Mutating a minibinder against a TonB C-terminal domain-containing protein

The target is a TonB C-terminal domain-containing protein from unclassified Gemmatimonadota.

Target sequence: MRTVAAAALFAVTGCLFGRHRAAREGLPPPPCVGDTAVYTAADSSVSPPRPKLPIAPPQEFAASRMTVEGIVEPDGAVRQSRVVVSGGAAADSQLVAALRQTSFRPAVRHGCAVRFALPVTVSVF

Starting binder sequence: QKNPVAFAFILIVKFKDGTEKDILVTVDKNGRLKLYEFDDDSPPKLLKEFFVPGLADIAKNKKPSSKTIQKIVDAVEKALKELQ

The two are predicted to dock like this:
């Protein structure tokens, strides 16, 4: 019983160590339970999200710059976005689609994932 | 001395050689910019850190105006050109 209990305790401890090791190795943080607020960088307790792979830029756009704001969910998906500075209708649609296809490491507040309003700007030079 | 971040965004940059890079830009309340590069399996790497004067919207804890964002992007582009 003590040996089995020690193994069970080690397995539970291993899950805790696994979460710690997995966070170091890139496993996503758990969502903050009950927190549905949309954060921004103005909250100093929140680290910004970042894309796991490069976001595909629009092929061409009319302005020198364009900006779309995506809401990065705790699971790293963007399901809502808005055009802040238009690059033209086609470019806007392309960047919105690119954000929907991009997986993010979510914003983190106090060790768990929160929703974050993330501006994404494209600049050509 | 560390100041609270007031604004952050992703800048997608297309370089002359055809490469494309995602840069995380953070701006603190004093107008200090930090540029980070990253990939999916490591922490963001600080590329450059510098001060941009005249970002009054940031200092007043306001949502940045389009003029302020333009100044920030201009400064980031200049800094990235200097790294090339």
């Amino acid at each position: 019983m003590r040996t089995v209990a020690a193994a069970a305790l080690f397995a539970v401890t291993g899950c805790l160590f696994g979460r710690h090791r997995a966070a170091r190795e890139g496993l996503p943080p758990p969502p903050c339970v009950g927190d549905t607020a949309v954060y921004t960088a103005a909250d100093s307790s929140v680290s910004p999200p970042r894309p796991k792979l490069p976001i595909a830029p629009p092929q061409e756009f009319a302005a020198s710059r364009m900006t779309v704001e995506g809401i990065v969910e705790p699971d790293g998906a963007v399901r809502q976005s808005r055009v802040v500075v238009s690059g033209g209708a086609a470019a806007d649609s392309q960047l919105v689609a690119a954000l929907r296809q991009t997986s993010f490491r979510p914003a983190v507040r106090h060790g768990c994932a929160v929703r974050f309003a993330l501006p994404v700007t494209v600049s050509v030079f | 001395q560390k100041n609270p971040v007031a604004f952050a965004f992703i800048l997608i940059v297309k370089f002359k050689d055809g490469t494309e890079k995602d840069i995380l830009v953070t701006v603190d309340k004093n107008g200090r910019l930090k540029l980070y590069e990253f990939d999916d399996d490591s922490p963001p790497k600080l590329l450059k850190e510098f001060f941009v004067p005249g970002l009054a919207d940031i200092a007043k804890n306001k949502k940045p105006s389009s003029k302020t964002i333009q100044k920030i992007v201009d400064a980031v582009e200049k800094a990235l050109k200097e790294l090339q």

The structures and binding effects described here are all computed, and it would take experiments to confirm them.

The first mutant is L11P, in the binder's first strand, where the leucine rests against target Thr121. Predicted binding is sharply reduced, and the starting design remains the incumbent. No reliable bound arrangement emerges. Proline lacks an amide hydrogen and fits poorly within a sheet, so it probably distorts the stretch where binder residues 10 and 12 make backbone hydrogen bonds to the target.

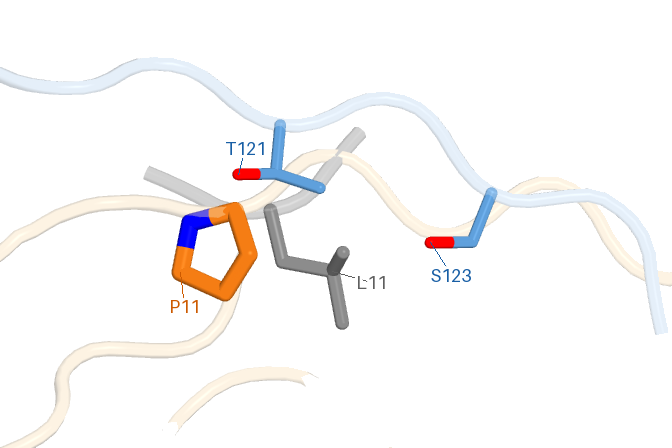
L11P beside target Thr121 and Ser123, with the old side chain in gray, the new one in orange and target residues in blue. In every panel, a dashed line is a polar contact in that particular model; the text follows the consensus of the predictions, so the two can differ.

A8E replaces a small side chain on the same strand that touches target Pro48. The modelled interface deteriorates, so the alanine stays. Glutamate still reaches Pro48, and binder Lys63 gains a salt bridge to target Glu69, but binder Ile10 loses target Val120. A charged group may be a poor neighbour for the nonpolar proline ring.

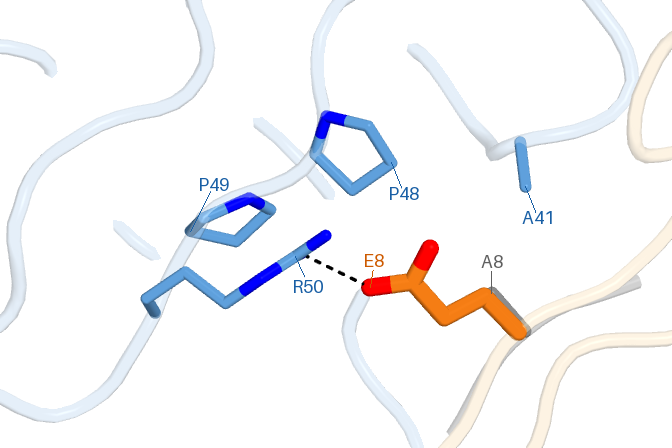
A8E with target Ala41, Pro48, Pro49 and Arg50.

A6I, L11R and E77K come together. Binder Ala6 grazes target Ala41 and Ala42, and binder Leu11 meets target Thr121. Glu77, in the binder's second helix, forms a salt bridge with target Arg65, hydrogen bonds to Ser123 and touches Phe125. This mutant is a far poorer predicted binder and is dropped. It has no dependable pose. Placing lysine beside Arg65 is a plausible cause, though the mutations cannot be separated.

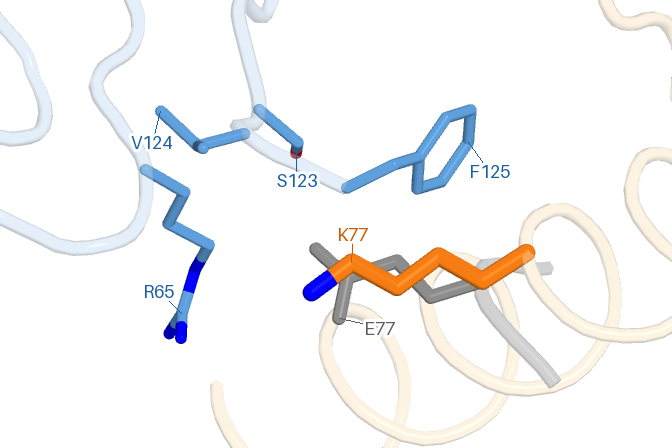
E77K with target Arg65, Ser123, Val124 and Phe125.

A6Q lengthens the binder alanine that lies just within reach of target Ala41 and Ala42. Predicted binding is reduced. The glutamine only brushes Ala42, and although binder Val5 picks up Ala41, binder Phe7 and Ala8 lose target Pro119 and Pro48, respectively. The longer side chain seems to unsettle this end of the strand.

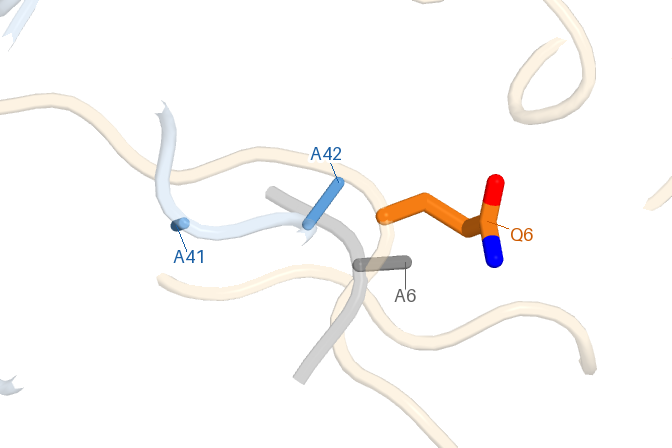
A6Q with target Ala41 and Ala42.

The next mutant combines F9W, I10W and F15M. Binder Phe9 lies against target Pro119 and Thr121, while binder Ile10 bonds to their backbone and directs its side chain toward target Pro51, Leu118 and Val120. Binder Phe15 meets target Phe125. The modelled interface deteriorates severely, leaving no trustworthy placement of the binder. The tryptophans may crowd the paired strands, but losing the ring at position 15 could matter as much.

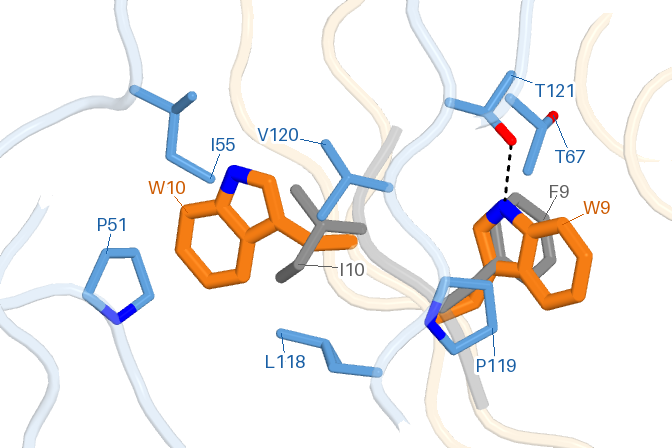
I10W and F9W with target Pro51, Ile55, Thr67 and Leu118 through Thr121.

F9L and V73G alter the binder phenylalanine over target Pro119 and Thr121 and the helix valine against target Arg65. The result is a poorer predicted binder. Leu9 keeps Pro119 but gives up Thr121, and Gly73 offers Arg65 a backbone hydrogen bond in place of side-chain contact. Both mutations remove nonpolar surface, and glycine tends to weaken helices, so either could be responsible.

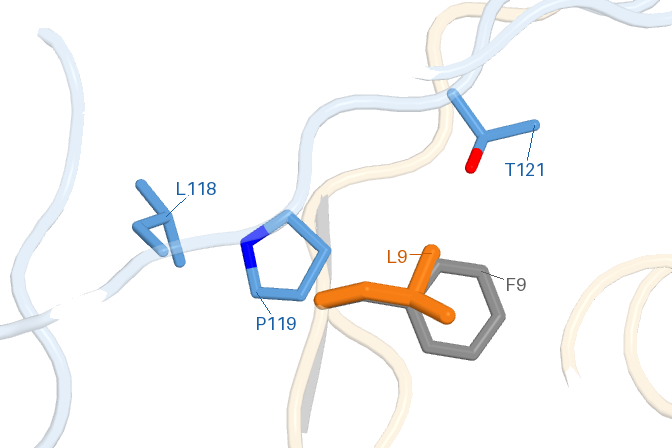
F9L with target Leu118, Pro119 and Thr121.

P44F changes a binder loop proline that leans on target Arg50. Predicted binding is reduced, and the starting design is still the incumbent. Phenylalanine also touches Arg50, but the binder shifts, separating its Ala8 from target Pro48 and breaking the hydrogen bond from its Asp40 backbone to target Arg105. The proline may help hold the loop's shape.

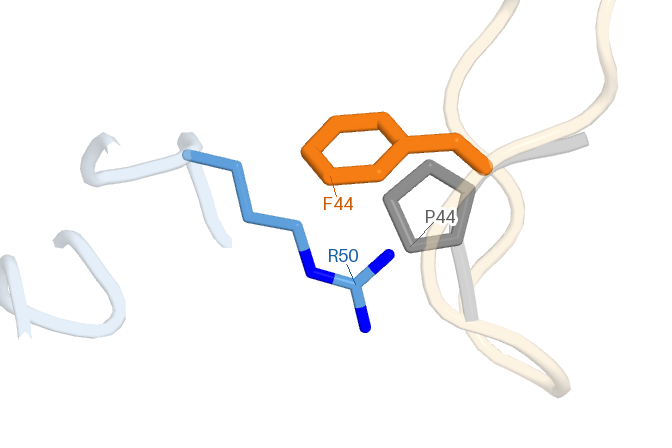
P44F with target Arg50.

P4G, I10L and K14I are made together. Binder Pro4 skims target Ser44, binder Ile10 sits among target Pro51, Leu118 and Val120, and binder Lys14 touches target Pro57 while pairing with the Ser123 backbone. The modelled interface improves, and this mutant becomes the incumbent.

Gly4 makes no lasting contact, and Leu10 keeps the partners isoleucine had. Ile14 retains the lysine's contacts and adds target Val122, Val124 and a backbone hydrogen bond with Phe125, while binder Leu24 gains target Pro48. A nonpolar, strand-favoring residue that extends the pairing is an attractive explanation, although K14I is not tested alone.

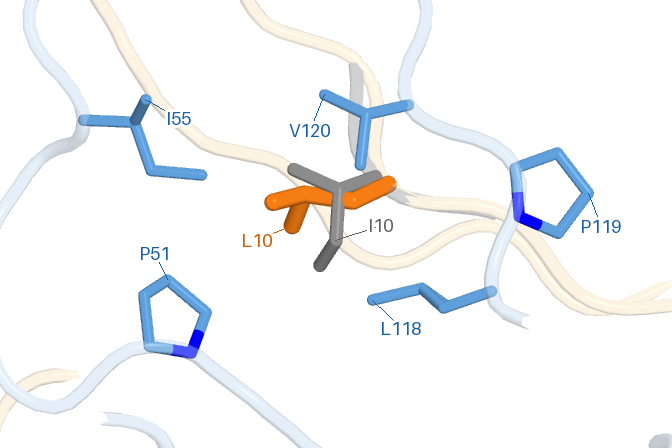
I10L with target Pro51, Ile55, Leu118, Pro119 and Val120.

On this background, I14L and P44T change the binder isoleucine against target Pro57, Val122 and Val124 and the loop proline against target Arg50. This is a poorer predicted binder, and neither mutation is kept. Leu14 preserves the same partners and backbone bonds, whereas Thr44 scarcely reaches Arg50. That points toward the loop, though leucine's weaker preference for strands might contribute.

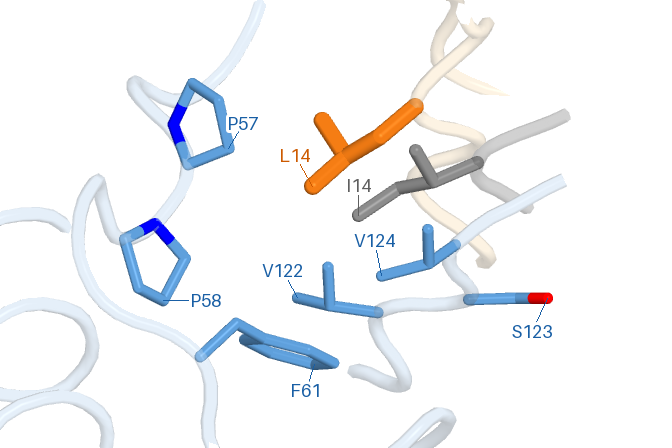
I14L with target Pro57, Pro58, Phe61 and Val122 through Val124.

F15I exchanges the binder ring that meets target Phe125 for a branched aliphatic side chain. Predicted binding is greatly reduced. Ile15 has no stable contact with the target, and binder Leu24 loses target Pro48, although binder Ala6 gains a backbone bond with target Ala42. Being nonpolar is apparently insufficient here: the position seems to need the reach or flat face of phenylalanine.

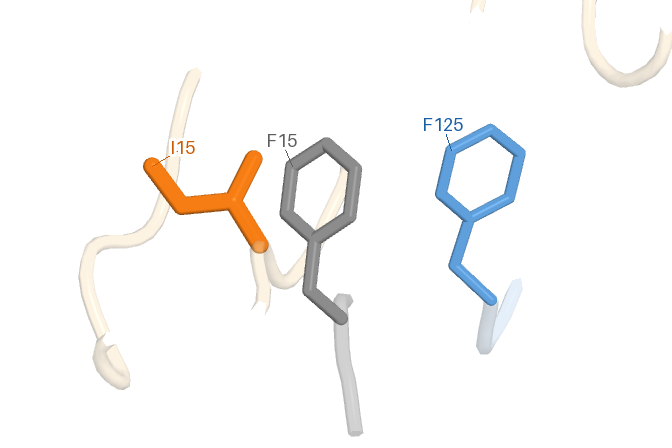
F15I with target Phe125.

F7T puts a small polar residue where a binder phenylalanine touches target Pro119. The modelled interface deteriorates. Threonine makes only glancing contact with target Ala41, and the likely cost is the lost contact between the aromatic and proline rings.

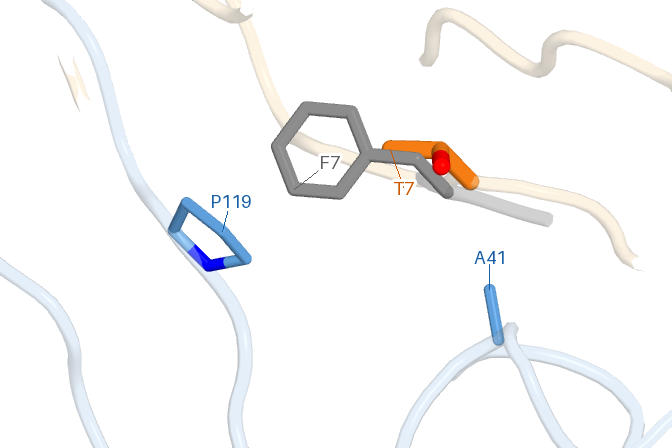
F7T with target Ala41 and Pro119.

F15Q and F38H replace the binder phenylalanine against target Phe125 and a loop phenylalanine against target Arg50 and Pro51. The mutant is a much poorer predicted binder, with no convincing bound structure. Both sites become more polar. Given F15I, the change at position 15 could be enough, so little can be concluded about His38.

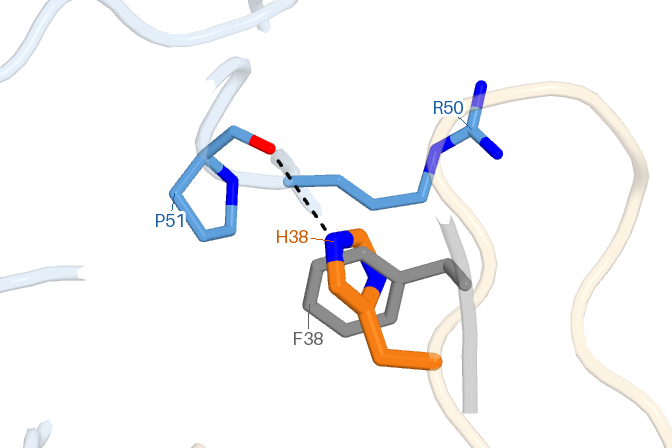
F38H with target Arg50 and Pro51.

L11P now recurs on the incumbent carrying P4G, I10L and K14I, again replacing the leucine beside target Thr121. The modelled interface deteriorates drastically. Once more the binder cannot be placed with confidence, suggesting that the longer strand pairing cannot compensate for a proline in its middle.

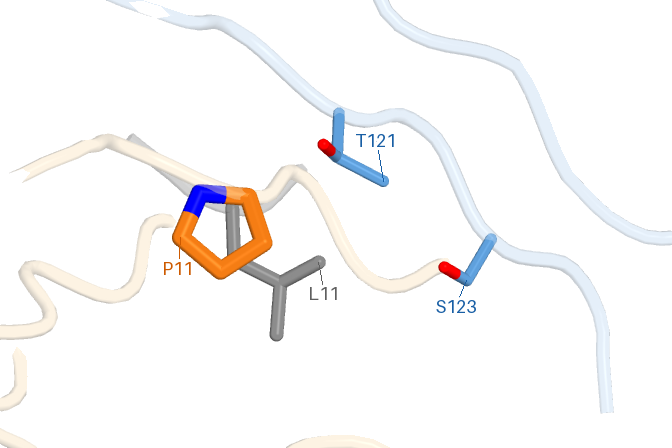
L11P with target Thr121 and Ser123.

K62G and P64N fall in a binder loop, where neither original residue has a persistent target contact. Predicted binding is improved, and both mutations join the incumbent. Gly62 stays out of contact, but Asn64 hydrogen bonds to target Glu69 and the Ala117 backbone and lies against Pro119.

Elsewhere, binder Ile69 reaches target Pro119, binder Gln70 hydrogen bonds to target Arg65, and binder Ala6 pairs with the target's Ala42 backbone. Binder Phe7 and Leu24 lose target Pro119 and Pro48, respectively. Asparagine supplies polar groups that proline lacks, and glycine may let the loop turn to present them, so the credit belongs to the pair.

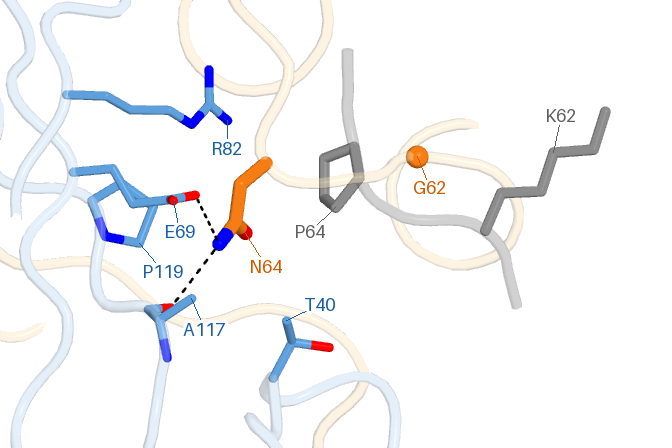
P64N and K62G, with the old binder laid onto the new pose, near target Thr40, Glu69, Arg82, Ala117 and Pro119.

L10A and K81H follow. In the incumbent, binder Leu10 nestles among target Pro51, Ile55 and Val120, and binder Lys81 flanks target Phe125. Predicted binding is strongly reduced, and the pair is discarded. Ala10 keeps its backbone bonds but loses those side-chain contacts, while His81 still touches Phe125. Binder Phe38 also loses target Arg50, and binder Gln70 its bond to target Arg65. The vacated nonpolar site at position 10 is the likelier cause.

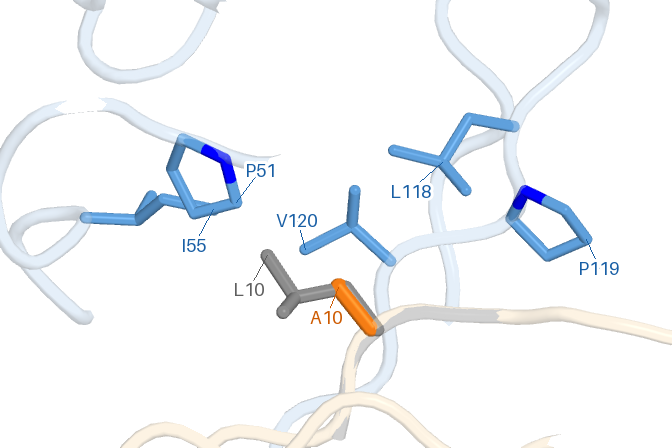
L10A with target Pro51, Ile55, Leu118, Pro119 and Val120.

I14Y introduces an aromatic ring where the binder isoleucine now contacts target Pro57 and Val122. This makes a far poorer predicted binder, so isoleucine is retained. Tyrosine keeps Pro57 and the backbone bonds but loses Val122, and the bond between binder Ala6 and target Ala42 disappears. The long ring probably cannot settle where a compact branched side chain does.

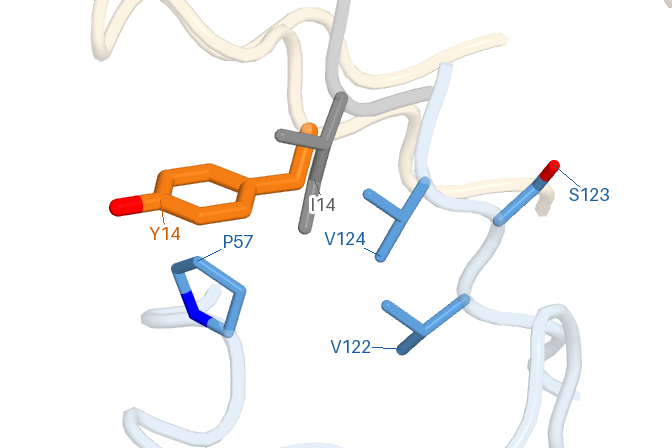
I14Y with target Pro57, Val122, Ser123 and Val124.

F38I replaces the binder loop ring lying against target Arg50 and Pro51. The modelled interface improves, and the mutation is carried forward. Ile38 holds both partners. Binder Asp41 now touches target Lys52 and pairs with its backbone, and binder Pro43 reaches target Glu25, although binder Ala6 loses its bond to target Ala42. A smaller nonpolar side chain may allow the rest of the loop to draw closer.

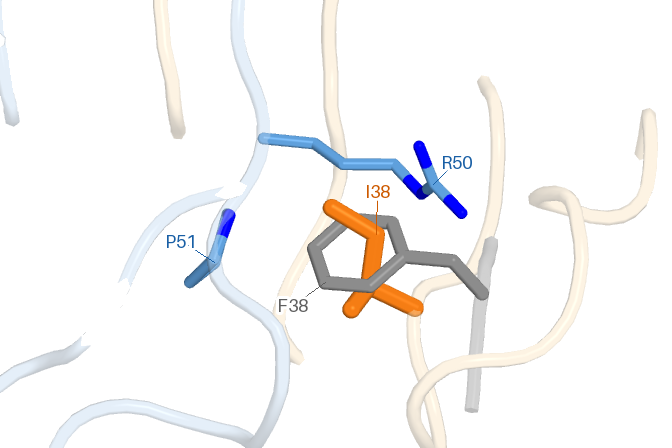
F38I with target Arg50 and Pro51.

The best design overall carries P4G, I10L, K14I, F38I, K62G and P64N. It is a far better predicted binder than the starting design, and its interface is modelled with confidence.

Final binder sequence: QKNGVAFAFLLIVIFKDGTEKDILVTVDKNGRLKLYEIDDDSPPKLLKEFFVPGLADIAKNGKNSSKTIQKIVDAVEKALKELQ

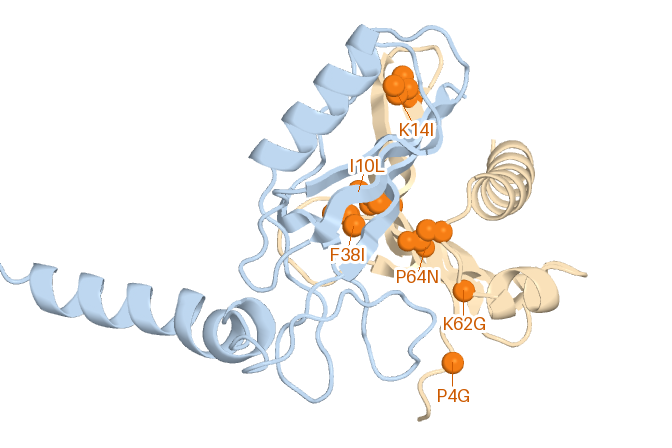
The whole final complex, with the target in pale blue, the binder in pale orange and the side chains that differ from the start as orange spheres.

The predictions favor a binder strand whose residues 10, 12 and 14 hydrogen bond to the target backbone from Pro119 to Phe125. Their side chains should be substantial and aliphatic, as Leu10, Ile12 and Ile14 are, to cover the target's nonpolar surface at Pro51, Ile55, Pro57, Val120, Val122 and Val124. Phenylalanine is preferred at binder position 15, against target Phe125. Binder Phe9 and Leu11 cover target Thr121, and the helix presents Val73, Asp74 and Glu77 to target Arg65, though no mutant isolates the value of those helix contacts.

Around this core, the predictions favor a binder loop with Ile38 and Pro44 beside target Arg50, and Gly62 together with Asn64, whose amide reaches toward target Glu69 and Ala117. They argue against proline at binder position 11, tyrosine at 14, isoleucine at 15, phenylalanine at 44, and the polar replacements tried at 6 through 8. Alanine or tryptophan at 10 and a positive charge at 77 also look best avoided, although each appears only alongside other mutations.